Researcher: The target is a CoA-binding protein, with this sequence: MSGFRNPDEQAIAEQLNRTRRIAVVGLSPKEGRPSHGVGAALKRLGFELTAVRPGSHEVMGVPAVPSLRDLNGPVDMAVVFRRPEHVAEVVDDAIAAGVPALWLQDGVIDRDAARRAVDAGLFVVMDRCIYRDGVPLMQADAN

The starting nanobody, numbered sequentially along its chain, is: EVQLVESGGGVVQPGGSLRLSCVASRIVLSNHNMAWYRQTPGNQRDWLATIKTAGDTSYADSVKGRFTVSRDNAKNTVYLQMNSLRPEDTALYYCRDFQLGYWGQGTLVTVSS

The predicted pose of the binder on its target:
Amino acid sequence: MSGFRNPDEQAIAEQLNRTRRIAVVGLSPKEGRPSHGVGAALKRLGFELTAVRPGSHEVMGVPAVPSLRDLNGPVDMAVVFRRPEHVAEVVDDAIAAGVPALWLQDGVIDRDAARRAVDAGLFVVMDRCIYRDGVPLMQADAN
Amino acid sequence: EVQLVESGGGVVQPGGSLRLSCVASRIVLSNHNMAWYRQTPGNQRDWLATIKTAGDTSYADSVKGRFTVSRDNAKNTVYLQMNSLRPEDTALYYCRDFQLGYWGQGTLVTVSS
């Protein structure tokens, strides 16, 4: 059985350098939650965010939709803060919506679901922090 | 400007076959993961098949064994061969470039007796 492996640093840098619009799945308005801090950092860096969170129209000043299937326009990447038992559902939604890239944050792990997303054509990073592990790679791209 | 143009749609009887084409300007399709989707009125798009840069393919369960995605690098074209068509396959069919996130405009397939 072939397993999932993360892309190398060059591939991640290339993907992030063409990313502008990010859907944040599980964005939280509560300070102290990882999605809040990372979401705030992504906003400061100039990314255009959409929140994916049922039951809200807005989170942290960012428009919200109930699922990736409900996105009103294109996004370049979905960044996911959900417990592992919910990853398969998010992957199904991302595939259906045609989201080109999926970033599963620290501890967000489902190897079979990640492999399904890769097989369907998505660029996938798993069990990494986009702010800690991804953003610094963009700066190295200056050459 | 990148454009994806689907063609090959039409009216066909149940059990029939069609081959759809997706041609691109300004990108080399063999360097991109490419997929086919379809959409019926009032519903969201459904993923059908993907061909990756290395040539490996994957399919939704609903079309496995009936549909085949392929690529002709010399013509910069991706194909969807659709066999054993059923009325429920009636839909607008789209080509998708996953690396740059582009959609095509769609080509209509109608399967009716």

Modeller: Every structure and binding outcome here is computed, with designs judged on their predicted interfaces rather than by measurement.

Researcher: What happens with tyrosine in place of Asn33, in the binder's CDR1?

Modeller: Asn33 rests against the target's Gly121 and hydrogen-bonds to its backbone. The mutant is predicted to bind far worse, and has no reliable pose. A bulky ring probably cannot fit where a small amide meets the main chain.

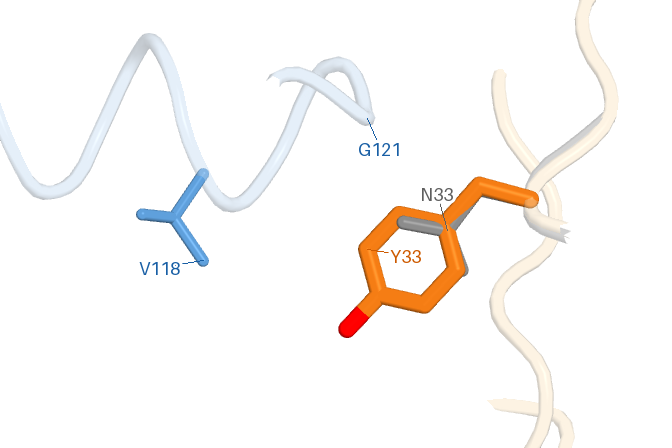
Tyrosine in place of Asn33, overlaid on the baseline pose near Val118 and Gly121, with the old side chain gray, the new one orange and target residues blue. The close-ups each come from a single predicted structure, whose polar contacts are dashed; a bond that most other predictions lack is treated as absent in the text.

Researcher: And threonine in place of Gln99, in CDR3?

Modeller: Gln99 only grazes the target's Arg18. Predicted binding is essentially unchanged, so the baseline stays. Threonine brushes Arg18 just as lightly, suggesting that little depends on this side chain.

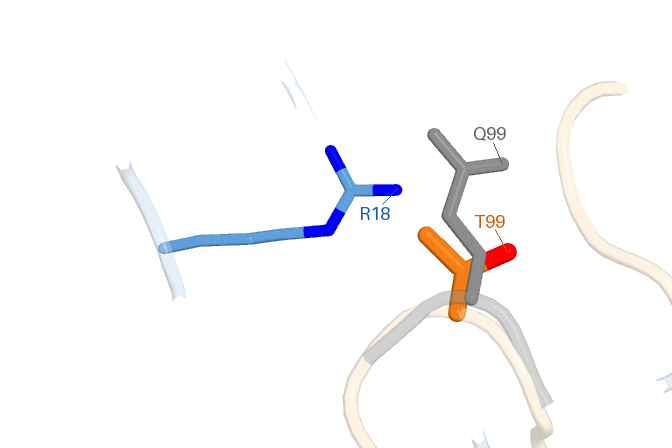
Threonine in place of Gln99, with target Arg18.

Researcher: What about serine in place of Arg96, also in CDR3?

Modeller: Arg96 lies against the target's Gly98, in a loop just past a helix, and hydrogen-bonds to its backbone. The result is a large predicted loss. No dependable pose emerges, perhaps because serine lacks both the reach and the positive charge.

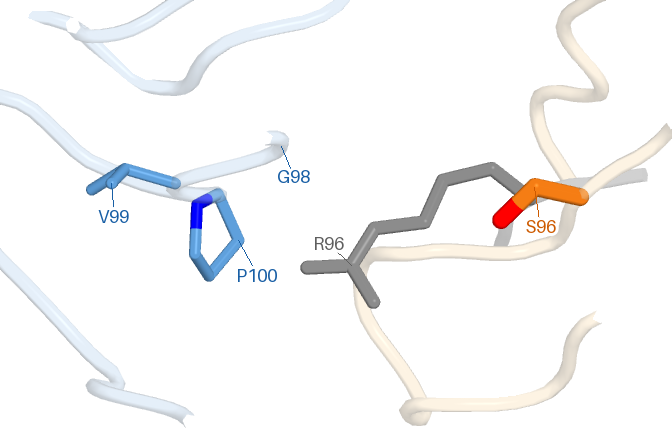
Serine in place of Arg96, with target Gly98, Val99 and Pro100.

Researcher: Suppose we combine aspartate in place of Ser58 with isoleucine in place of Phe98?

Modeller: Ser58, in CDR2, touches the target's Asp119 and hydrogen-bonds to its backbone. Phe98, in CDR3, covers the target's Gly98, Ala120, Gly121 and Leu122. This mutant is predicted to bind far more weakly, with its placement uncertain. Two neighbouring aspartates could repel, and branched isoleucine could fit poorly, but the pair doesn't separate those effects.

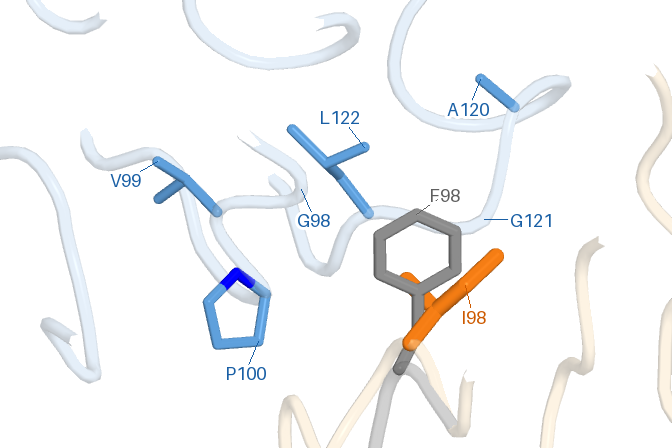
Isoleucine in place of Phe98, overlaid on the baseline pose near target Gly98, Ala120, Gly121 and Leu122.

Researcher: How about aspartate in place of Asn33, with serine in place of Lys52?

Modeller: Asn33 bonds to the backbone of target Gly121, and Lys52, in CDR2, to that of Val118. Predicted binding is much worse, and the complex has no trustworthy pose. Aspartate's carboxylate cannot donate a hydrogen bond, and serine may not reach as lysine does. Either could be responsible.

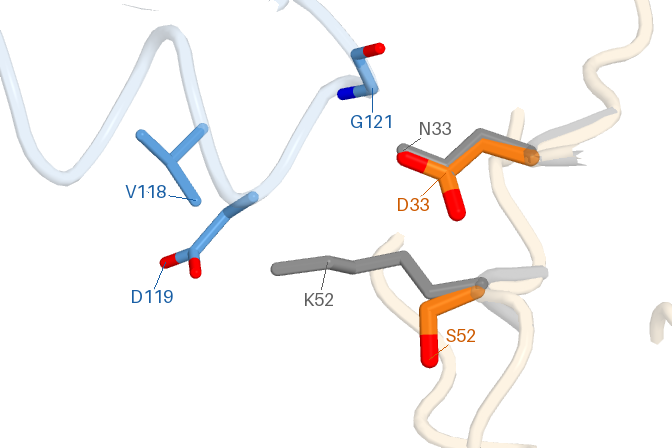
Aspartate in place of Asn33 and serine in place of Lys52, overlaid on the baseline pose near target Val118, Asp119 and Gly121.

Researcher: What does asparagine in place of Ser58 do?

Modeller: Ser58 meets the backbone of Asp119, near the end of a target helix. The mutant is predicted to bind more tightly and becomes the baseline. Asn58 keeps the same hydrogen bond and packing, so the contacts alone don't explain the gain. Its slightly longer, neutral side chain may offer better bonding geometry.

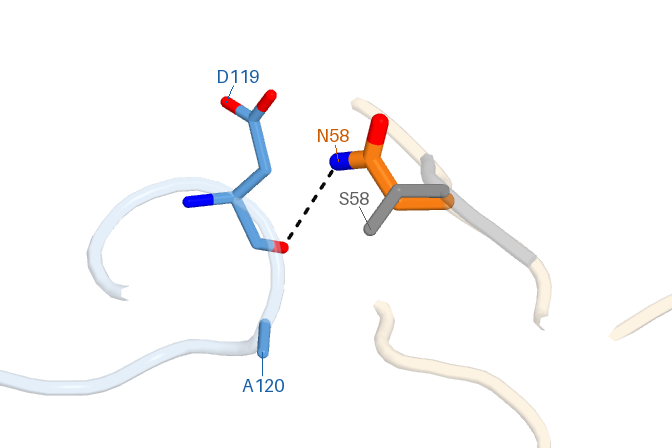
Asparagine in place of Ser58, with target Asp119 and Ala120.

Researcher: Then arginine in place of Asn58?

Modeller: Asn58 sits against the target's Asp119, bonded to its backbone. Arginine brings a large predicted loss and leaves the pose unresolved. Opposite charges look attractive, but the existing bond is to the main chain, and arginine may be too long for that spacing.

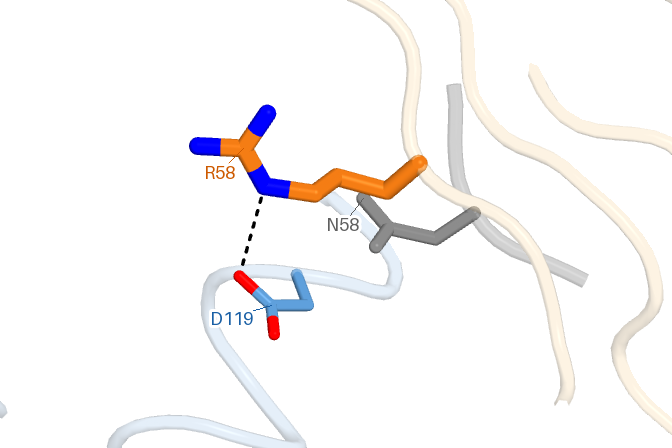
Arginine in place of Asn58, with target Asp119.

Researcher: And lysine in place of Asn58, together with histidine in place of Phe98?

Modeller: Asn58 holds target Asp119, while in this baseline Phe98 lies over the target's Gly98, Val99, Gly121 and Leu122. The pair is predicted to bind far worse, without a convincing pose. Lysine may overshoot like arginine, and histidine makes a nonpolar contact more polar, but neither can be singled out.

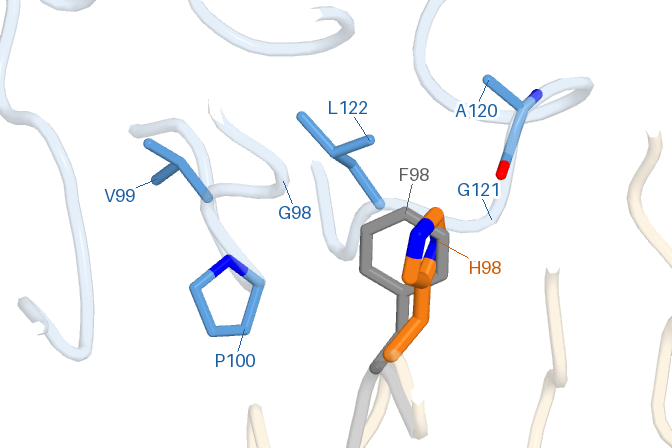
Histidine in place of Phe98, overlaid on the baseline pose near target Gly98, Val99, Gly121 and Leu122.

Researcher: What about tryptophan in place of Phe98?

Modeller: Phe98 spans the target loops bearing Gly98 and Gly121. Much weaker binding is predicted, and the nanobody finds no reliable position. The larger, rigid double ring plausibly crowds those loops.

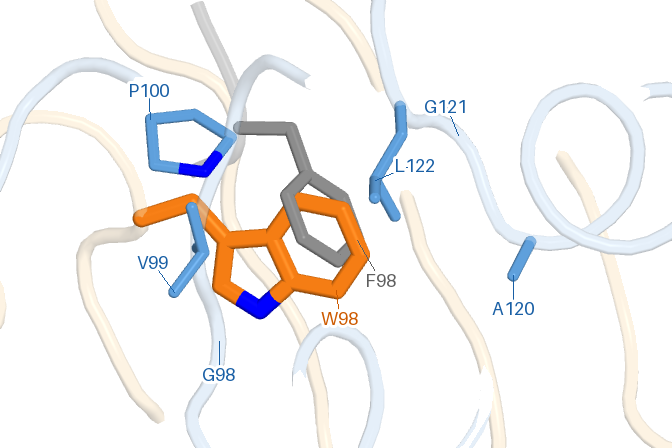
Tryptophan in place of Phe98, with target Gly98, Val99, Gly121 and Leu122.

Researcher: How does serine in place of Arg96 fare alongside tyrosine in place of Phe98?

Modeller: Both original residues touch the target's Gly98, Arg96 through a backbone hydrogen bond and Phe98 through packing. This is a large predicted loss, with no settled pose. Ser96 alone already has that effect, so we learn little about tyrosine.

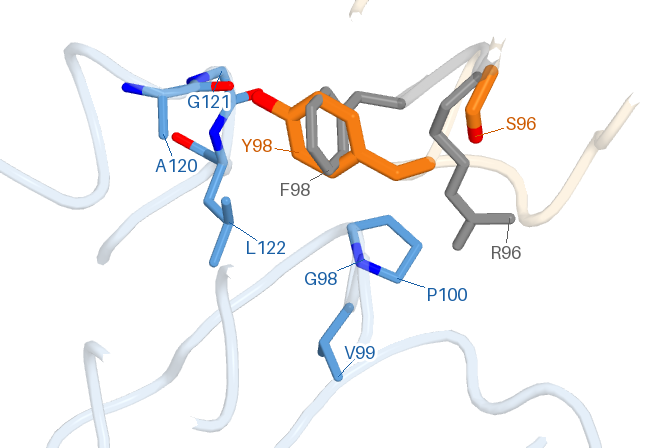
Serine in place of Arg96 and tyrosine in place of Phe98, overlaid on the baseline pose near target Gly98, Val99 and Gly121.

Researcher: And aspartate in place of Asn58, by itself?

Modeller: Asn58 hydrogen-bonds to the backbone of target Asp119. The mutant is predicted to bind far more weakly, and its pose is uncertain. The size hardly changes, which points to chemistry: aspartate loses the amide donor and puts negative charge beside an acidic residue. That could also account for the earlier loss with Asp58 and Ile98 together.

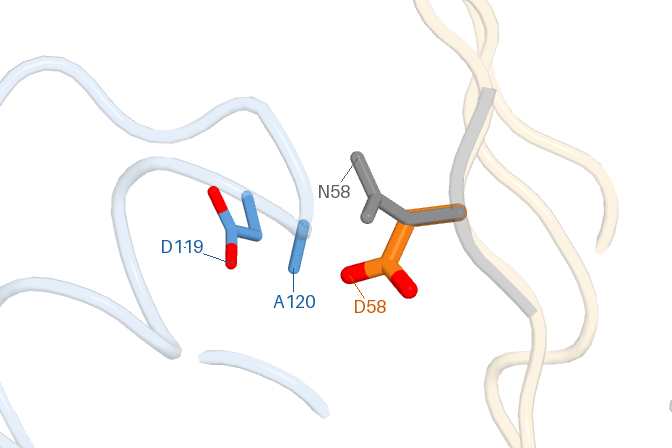
Aspartate in place of Asn58, overlaid on the baseline pose near target Asp119 and Ala120.

Researcher: What about tyrosine in place of Leu100, with proline in place of Gly101?

Modeller: Both are in CDR3. Leu100 has no persistent target contact, and Gly101 just brushes the target's Pro100. The mutant is predicted to bind better, and both mutations enter the baseline. Pro101 nestles against the target's Pro74, Val75 and Pro100, while Tyr100 still makes no lasting contact. Proline may add nonpolar surface and stiffen the loop, though an indirect contribution from tyrosine cannot be excluded.

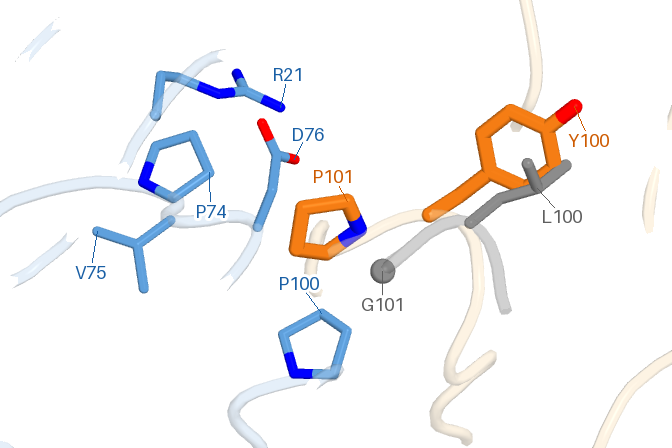
Tyrosine in place of Leu100 and proline in place of Gly101, with target Arg21, Pro74, Val75, Asp76 and Pro100.

Researcher: And methionine in place of Phe98?

Modeller: Here Phe98 contacts the target's Gly98, Ala120, Gly121 and Leu122. Methionine gives a predicted gain and is carried forward. Met98 packs only against Gly121, so broader contact isn't the explanation. A slimmer, flexible side chain may let the surrounding interface settle, which would fit the loss with tryptophan.

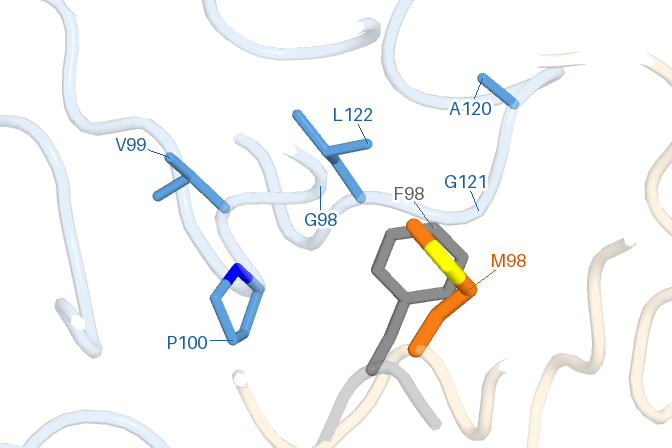
Methionine in place of Phe98, with target Gly98, Ala120, Gly121 and Leu122.

Researcher: What happens with lysine in place of Arg96?

Modeller: Arg96 still presses on target Gly98 and bonds to its backbone. The prediction is about level, so the baseline keeps arginine. Lys96 makes the same contacts, suggesting that another long, positively charged donor can do the job.

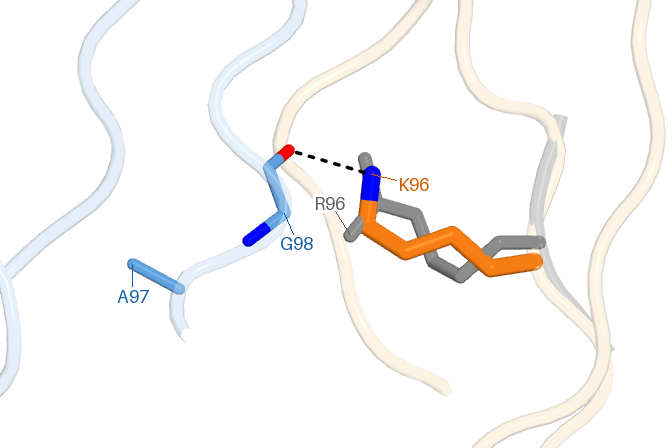
Lysine in place of Arg96, with target Ala97 and Gly98.

Researcher: And histidine in place of Arg96?

Modeller: It replaces the same link to the backbone of target Gly98. This mutant is predicted to bind much worse. Yet His96 keeps both the hydrogen bond and the packing. Elsewhere, the binder's Met98 gains contact with target Leu122, and its Gln99 loses contact with Arg18. Those shifts don't clearly explain the drop, but a shorter, mostly neutral ring may be a poor substitute for a flexible cation.

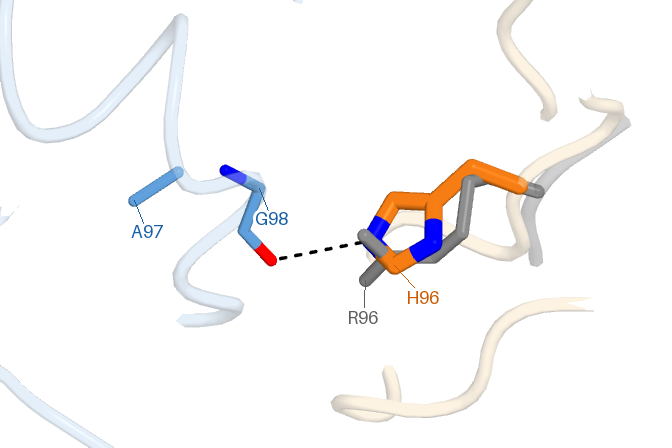
Histidine in place of Arg96, with target Ala97 and Gly98.

Researcher: What about phenylalanine in place of both Asn58 and Arg96?

Modeller: They hydrogen-bond to the backbones of target Asp119 and Gly98, respectively. The predicted loss is large. The rings touch those same residues, but both bonds disappear. The binder's Met98 picks up target Pro100 and Leu122, while Asn33 stops packing against Gly121 and Pro101 against Val75. Packing seemingly cannot replace the polar links, although each mutation's share is unknown.

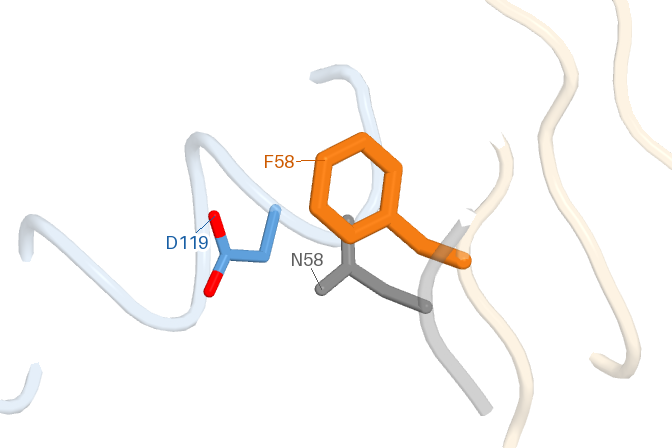
Phenylalanine in place of Asn58, with target Asp119.

Researcher: Which design comes out best overall?

Modeller: The one carrying Asn58, Met98, Tyr100 and Pro101. It is predicted to bind far better than the start, with a confidently modelled interface. Its sequence is: EVQLVESGGGVVQPGGSLRLSCVASRIVLSNHNMAWYRQTPGNQRDWLATIKTAGDTNYADSVKGRFTVSRDNAKNTVYLQMNSLRPEDTALYYCRDMQYPYWGQGTLVTVSS

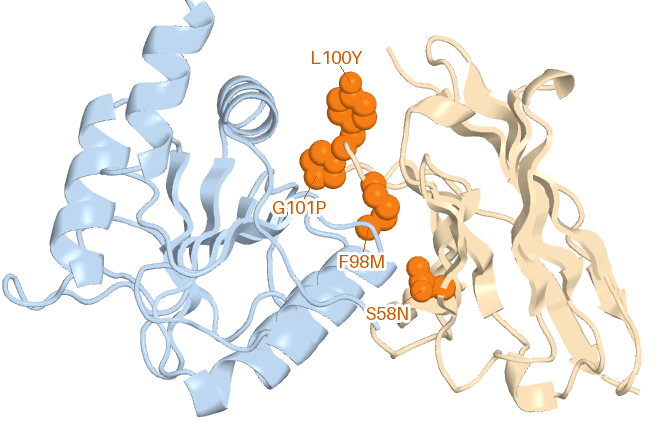
The final complex, with the target pale blue, the binder pale orange and the side chains that differ from the start as orange spheres.

Researcher: So what does this target want from a binder?

Modeller: The predictions favor well-fitted hydrogen bonds to exposed backbone around two helix ends. At one, the binder's Lys52, Asn58, Thr50 and Asn33 engage the target's Val118, Asp119, Ala120 and Gly121, respectively. At the other, binder Tyr37 bonds to Ile95 and Arg96 to Gly98. The binder's Trp47 bridges Ile95 and Ala120, while its Gln44 holds Arg69 and its Tyr102 meets Arg21 and Pro74. Positions 37, 44, 47, 50 and 102 are never varied, so their preferences remain open.

Among the side chains tried, the predictions favor asparagine at binder positions 33 and 58, arginine or lysine at 96, and flexible, nonpolar methionine at 98. They also favor proline at 101, against the target's Pro74, Val75 and Pro100, though only as tested with Tyr100. Position 99 tolerates threonine. They disfavor tyrosine at 33, aspartate or arginine at 58, serine or histidine at 96, and tryptophan at 98. On this surface, a donor of suitable length and charge appears to matter more than added bulk.